Designing a minibinder against a bacterial flavodoxin-like protein

The target was a bacterial flavodoxin-like domain-containing protein.

Target sequence: MKLLIVYATREGQTKKIAFRLAEHLKDSGAEVVVHNSRLPFSLELRAFDHLVFGASMHAGGLEQEIREFIGRHQTEISARPRSFFLVLLSAATKDKALRDAWLRDAESKFKQQIPVVFHHFEMVAGALRYSKYPLPLKWVMRRIARQAGEGTDISKDYEYTDWDQVKNFAKTIVSET

Starting binder: QSPIEIAVEAGKKVNFSKFREDDEDEDEDEEDEEEEEKNRANFRRFLDILMKILDENPEKAPKLLQIIWYFLQ

Here is the predicted structure of the unmutated complex.
Amino acid sequence: MKLLIVYATREGQTKKIAFRLAEHLKDSGAEVVVHNSRLPFSLELRAFDHLVFGASMHAGGLEQEIREFIGRHQTEISARPRSFFLVLLSAATKDKALRDAWLRDAESKFKQQIPVVFHHFEMVAGALRYSKYPLPLKWVMRRIARQAGEGTDISKDYEYTDWDQVKNFAKTIVSET
Amino acid sequence: QSPIEIAVEAGKKVNFSKFREDDEDEDEDEEDEEEEEKNRANFRRFLDILMKILDENPEKAPKLLQIIWYFLQ
Repeated sequence: MKLLIVYATREGQTKKIAFRLAEHLKDSGAEVVVHNSRLPFSLELRAFDHLVFGASMHAGGLEQEIREFIGRHQTEISARPRSFFLVLLSAATKDKALRDAWLRDAESKFKQQIPVVFHHFEMVAGALRYSKYPLPLKWVMRRIARQAGEGTDISKDYEYTDWDQVKNFAKTIVSET
Repeated sequence: QSPIEIAVEAGKKVNFSKFREDDEDEDEDEEDEEEEEKNRANFRRFLDILMKILDENPEKAPKLLQIIWYFLQ
């Protein structure tokens, strides 16, 4: 079985998730191609048994590169099995009612921007990296994180990604290809 | 205009690459002092907007983190 993963990121958490997902799929015996959506794409989509897409949710919506790729190839994508993993920090929110509300909002905005319905859609938590930030931003982030029930030790980085979730997503893709 | 849209527009005005601590690029030149001050002012405004939104809408905290996270990655 041959799988394609197309991701949009600036070498961040979405990329890490995409490559970890690829590792799980390869461990299941699949041939996996991982493509950065910022680069030219020259392969035939019909050569793949399942298409996987990954992007983070921006405040203004999905990353433009992934929206453009899907729009450009919409007919070919819609003709075969396809899955999407959406990366957003809101998936790490501890308050269940608030998390569910924000995830519903994110899914609604995703559907408004992406004209394709996916066989599998997964919302995956990202990471919070205080070590990369200037002090005024760290203090503001700490206050916001405290209100959101997230990590507040600004001397640490926090990865909220549930790697078992990513592994199970890979199993779902394999079982339904 | 919603509070979230206001925060996003404020963040777009900030050049966050000026705050990367891991940047080992040695060809950083002296920047225009006026442009650097403008960027710092835009950054302060962004932070002020975030804190105002948090104070008035504490339930939006996860979304505010998502906004910050996106600009910094």

Every structure and binding outcome here comes from computational prediction, not from experiment.

The first step, D22Y with Q73W, was predicted to be neutral. The binder's terminal Q73 had hydrogen-bonded to target S56, whereas tryptophan lay against target E11 and L89 and hydrogen-bonded to E11 and, through its backbone, H58. Loop residue 22 lost its faint contact with target K132, and binder L50 left target V140. Gains and losses may have cancelled, and the starting design remained the parent.

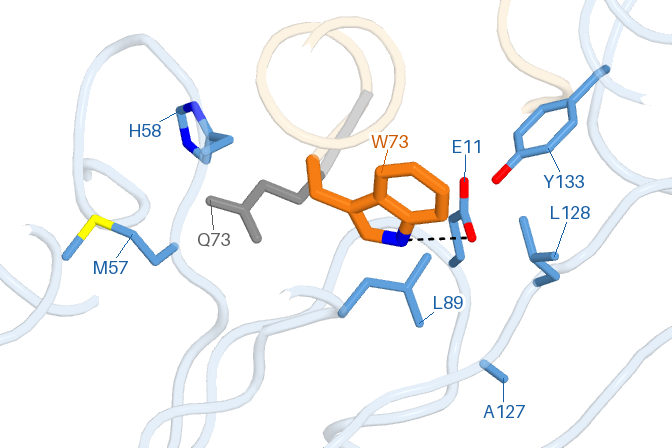
Q73W near target E11, H58 and L89, with the old side chain gray, the new one orange and target residues blue. In every panel, a dashed line is a polar contact in that particular model; the text counts only contacts that most of the models share.

L47V with L65R left predicted affinity about the same and was not kept. In the binder's second helix, the shorter valine held target P136 but no longer reached L137 or V140. In the third helix, R65 gave up target L89 and A145, stayed against I144, met M141 and formed a salt bridge with E150. Arginine's long nonpolar stem may have let it stand in for leucine.

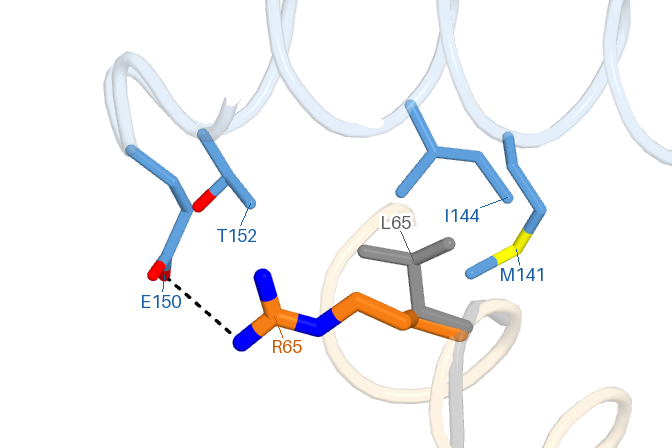
L65R with target M141, I144, E150 and T152.

V8P with L72K was predicted to diminish binding, and the variant could not be placed reliably on the target. Binder L72 had nestled against target Y133, L137 and M141, a hydrophobic patch ill suited to a charge. V8 had only grazed target A59, but proline could have disrupted the binder's first helix, so either edit might have been responsible.

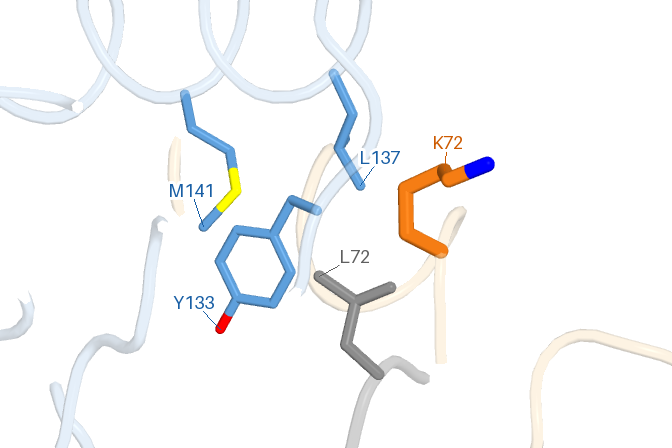
L72K laid onto the parent's pose, with target Y133, L137 and M141.

L47M with A61V was expected to reduce affinity sharply, and no dependable binding mode emerged. Binder L47 had covered target P136, L137 and V140, while A61, early in the third helix, had sat against target Q147 and A148. Methionine is a mild replacement for leucine, so crowding by the branched valine seemed the likelier cause.

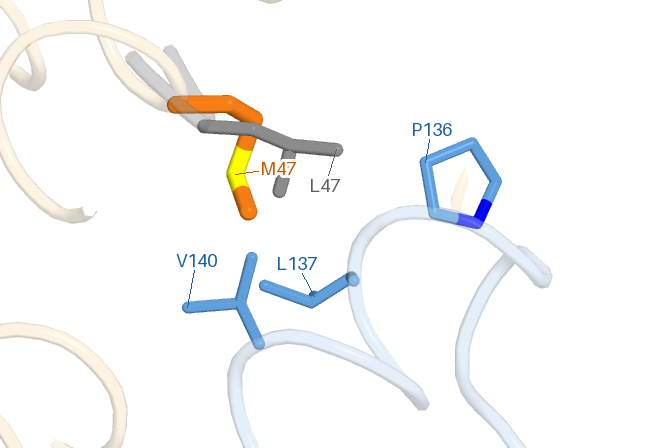
L47M with target P136, L137 and V140.

The loop edits E59G and K60S were predicted to be tolerated, without improving on the parent. Residue 59 went from brushing target W102 to brushing L98, and residue 60 made no lasting contact in either form. Some hydrophobic contacts elsewhere slipped, but these two side chains appeared to contribute little.

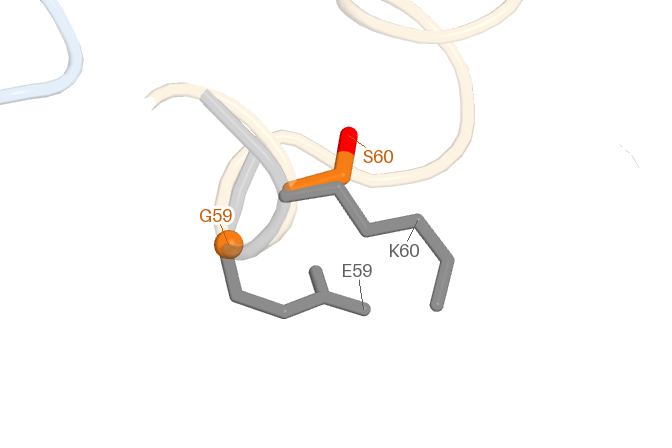
E59G and K60S, with no target residue near enough to draw.

F19Y with A61R was predicted to be highly damaging, leaving the binder's placement uncertain. Tyrosine added a hydroxyl to the loop ring that had rested on target P134. Arginine put a long, charged chain where a methyl group had met target Q147 and A148, again suggesting too little room at binder position 61.

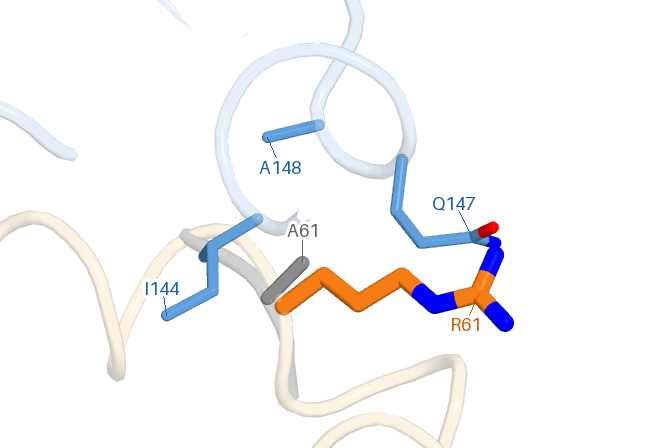
A61R laid onto the parent's pose, with target I144, Q147 and A148.

With L47E and A61I, predicted affinity was much lower and the modelled complex was unreliable. Both edits were plausible culprits: glutamate brought a charge to the hydrophobic surface of target P136, L137 and V140, and isoleucine added bulk beside target Q147 and A148.

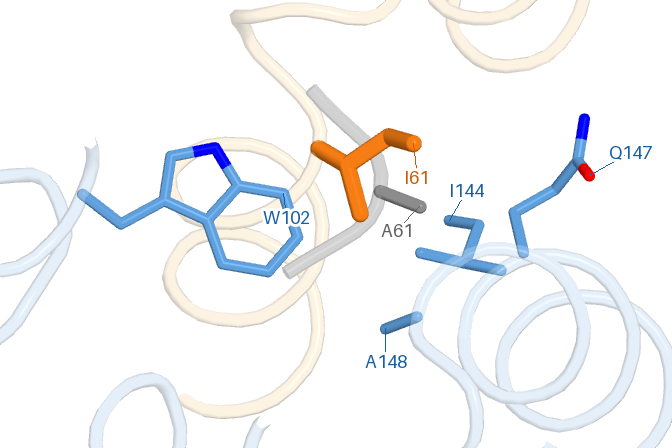
A61I with target W102, I144, Q147 and A148.

D23E with Q66A was predicted to boost binding greatly, and this design became the parent. Binder Q66 had hydrogen-bonded to the backbone of target M57 and L89 and touched L88, whereas alanine lay against target W102. Binder R20 gained a hydrogen bond to target H58, and binder K63 reached target D95. E23, in a loop that had made no lasting contact there, only skimmed target K132. Although the edits were not separated, the smaller residue 66 may have let the third helix settle better, outweighing the lost hydrogen bonds.

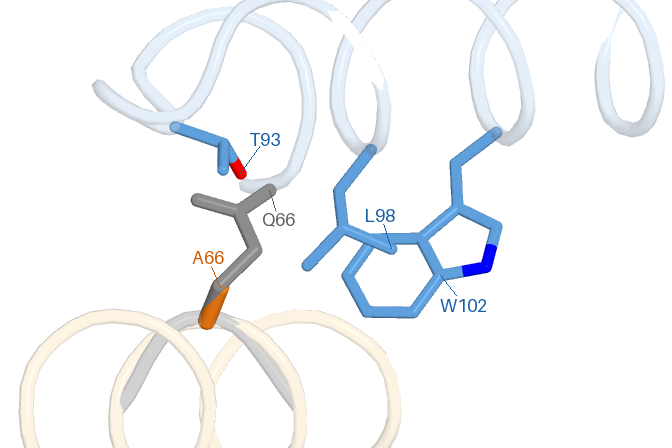
Q66A with target T93, L98 and W102.

R20Y with E36A was predicted to be deleterious. The binder's loop arginine had leaned on and hydrogen-bonded to target H58, while tyrosine lay against R10, E11 and K132 instead. Residue 36 stayed away from the target. Binder E23 and E24 found new polar partners, but binder Y70 lost a hydrogen bond to target D105 and K63 left D95, so the rearrangement may have cost more than it gained.

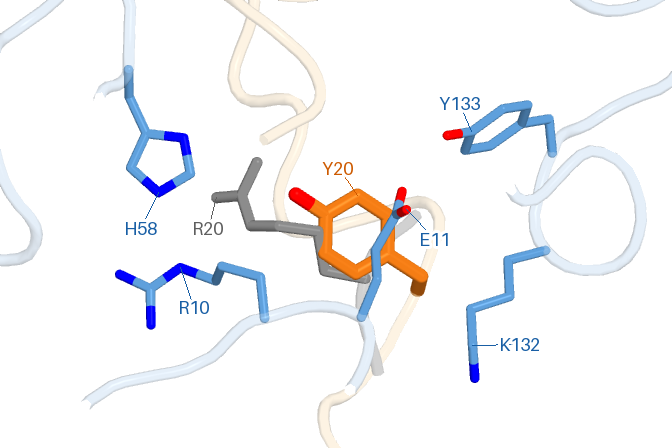
R20Y with target R10, E11, H58, K132 and Y133.

The conservative pair R20K and I67L was expected to reduce affinity. Lysine kept the hydrogen bond to target H58 without lying against it, and binder K63 again left target D95. Residue 67, in the third helix, touched target W102 as either isomer. These small differences did not clearly explain the decline.

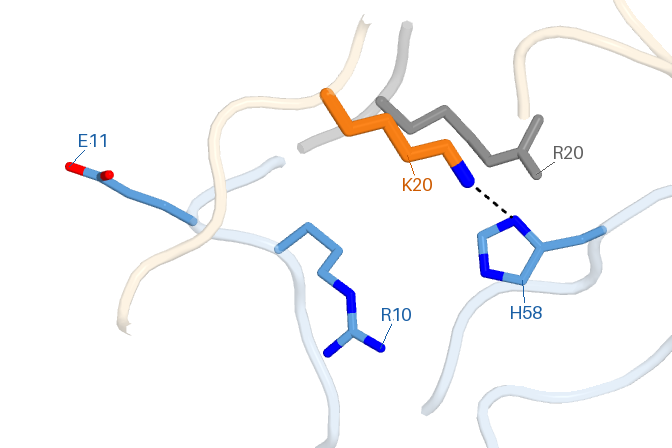
R20K with target R10, E11 and H58.

Predicted affinity was also lower for R20N with F71L. The short asparagine lost target H58 and only grazed E11, K132 and Y133. Leucine hardly reached target A59, which the F71 ring had covered, and binder Y70 also left A59. Thinner coverage there could have mattered as much as the loop edit.

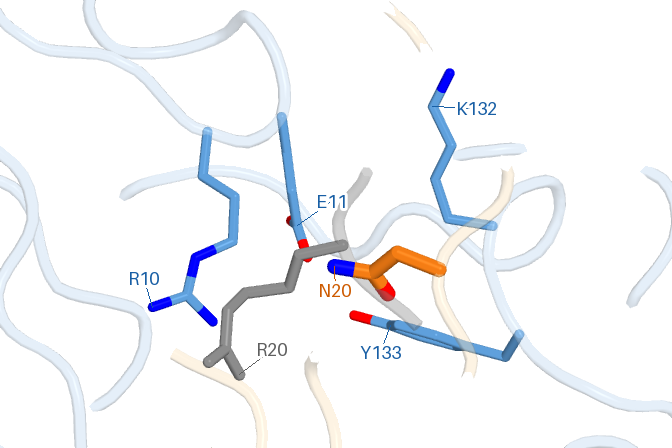
R20N with target R10, E11, K132 and Y133.

P62T with K63Q, at the start of the third helix, was predicted to be beneficial and gave the next parent. Binder P62 had touched target A148, whereas threonine met D95. Glutamine kept the lysine's contact with target L98 but not with D95, and binder Y70 lost its hydrogen bond to target D105. Replacing rigid proline may have eased the helix's fit, though neither edit was tested alone.

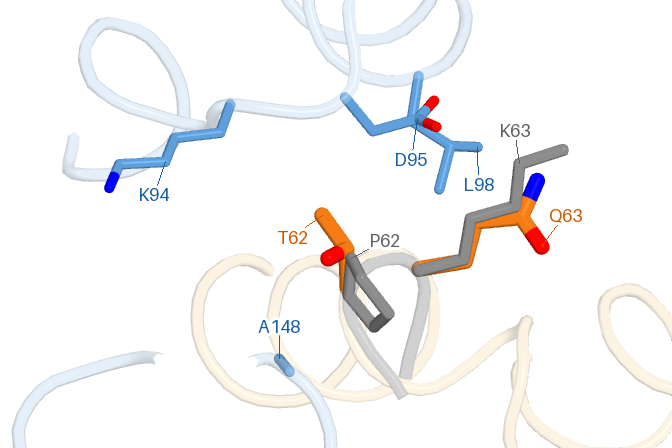
P62T and K63Q with target K94, D95, L98 and A148.

R44M with L64I was predicted to diminish binding. Methionine gave the second helix a new contact with target P136, and residue 64 still met target I144. However, binder L50, W69 and Q73 lost contact with target V140, T93 and L89, respectively, despite a new hydrogen bond from binder Q63 to target D95. Isoleucine branches near the backbone and may have nudged the helices out of position.

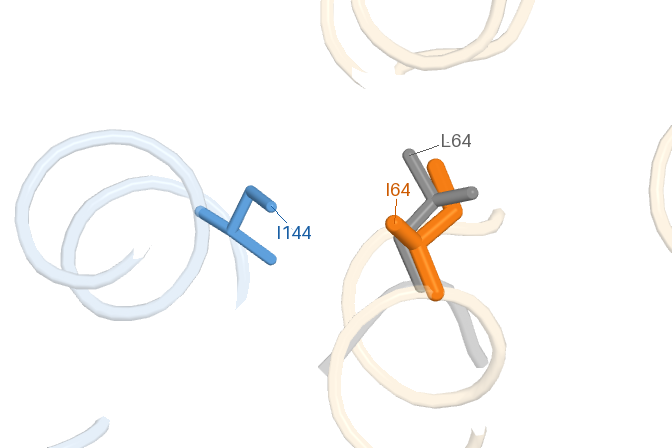
L64I with target I144.

D25E with I68Y was predicted to be severely deleterious. Lengthening the binder's loop aspartate removed its salt bridge with target R38. Tyrosine kept I68's contact with target M141, hydrogen-bonded to that residue's backbone and reached I144, but binder M51 left I144 and Q73 left target L89. The large ring may have displaced its neighbours, adding to any cost of the lost salt bridge.

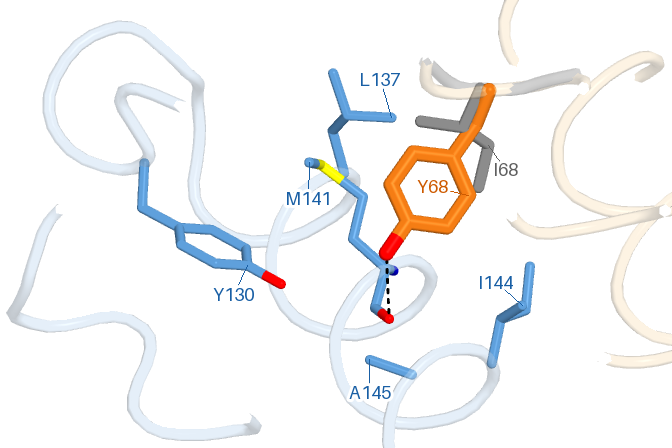
I68Y with target Y130, L137, M141, I144 and A145.

R20L with I67V was predicted to be neutral, so the parent stayed. Leucine exchanged the arginine's contacts with target E11 and H58 for a hydrophobic one with Y133, and valine still reached target W102. The hydrogen bond to H58 therefore appeared dispensable in this parent, which cautions against blaming position 20 alone for the earlier declines.

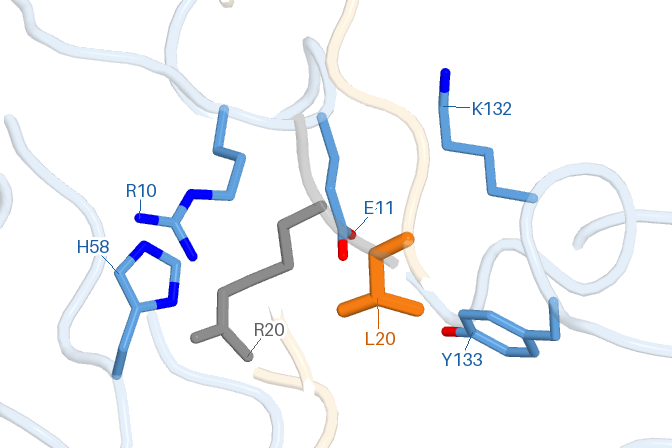
R20L with target R10, E11, H58, K132 and Y133.

E59Q with W69F was predicted to be tolerated but was not carried forward. Binder residue 59 remained clear of the target. Phenylalanine retained the tryptophan's contacts with target L89, L128 and Y160 while losing A92 and T93, and binder T62 and A66 picked up target K94 and L98. A smaller aromatic ring seemed sufficient for this pocket.

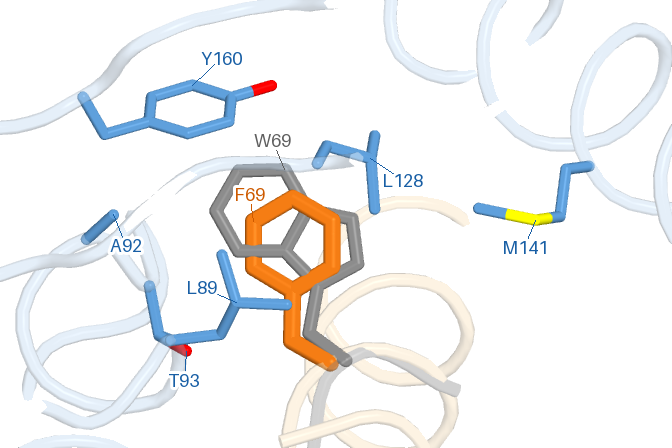
W69F with target L89, A92, T93, L128, M141 and Y160.

P58Y with A61I was expected to reduce affinity greatly, and no trustworthy pose was found. Binder P58, in the loop before the third helix, had shared target Q147 with A61, which also met A148. Both replacements were bulkier and probably crowded this close approach.

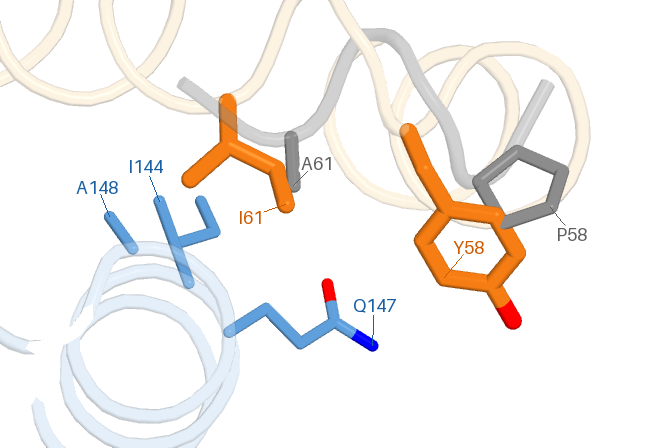
P58Y and A61I with target I144, Q147 and A148.

The best design overall combined D23E, P62T, K63Q and Q66A. It had a confidently modelled interface and much higher predicted affinity than the start.

Final binder: QSPIEIAVEAGKKVNFSKFREDEEDEDEDEEDEEEEEKNRANFRRFLDILMKILDENPEKATQLLAIIWYFLQ

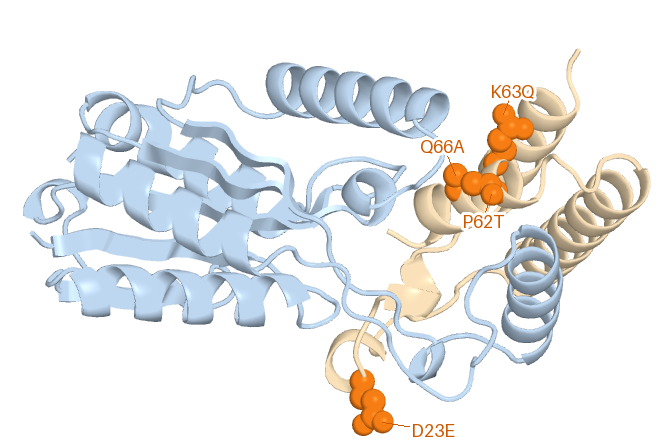
The final complex, with the target pale blue, the binder pale orange and side chains that differ from the start as orange spheres.

For this target, the predictions favor hydrophobic coverage of its surface from P134 to I144, supplied by binder F19, F43, L47, L50, M51, L54, L64, L65, I68 and L72. They also favor an aromatic residue at binder position 69 against target L89, L128 and Y160, a branched aliphatic one at 67 against W102, and the rings of Y70 and F71 over A59. Alanine appears to suit position 61 beside target Q147 and A148 and position 66 beside W102, with uncharged polar residues at 62 and 63. The modelled interface also includes salt bridges from binder D22 and D25 to target R38 and from binder D55 to target R143, and hydrogen bonds from binder Q73 to target H58, L89 and S90. Binder positions 59 and 60 look permissive, and 20 accepted leucine as well as arginine.

Because all edits came in pairs, the warnings are inferences. The clearest is against enlarging A61, since every variant that did so had far lower predicted affinity. The predictions also discourage charges at 47 and 72, a bulky ring at 68, and disturbing the salt bridge made by D25.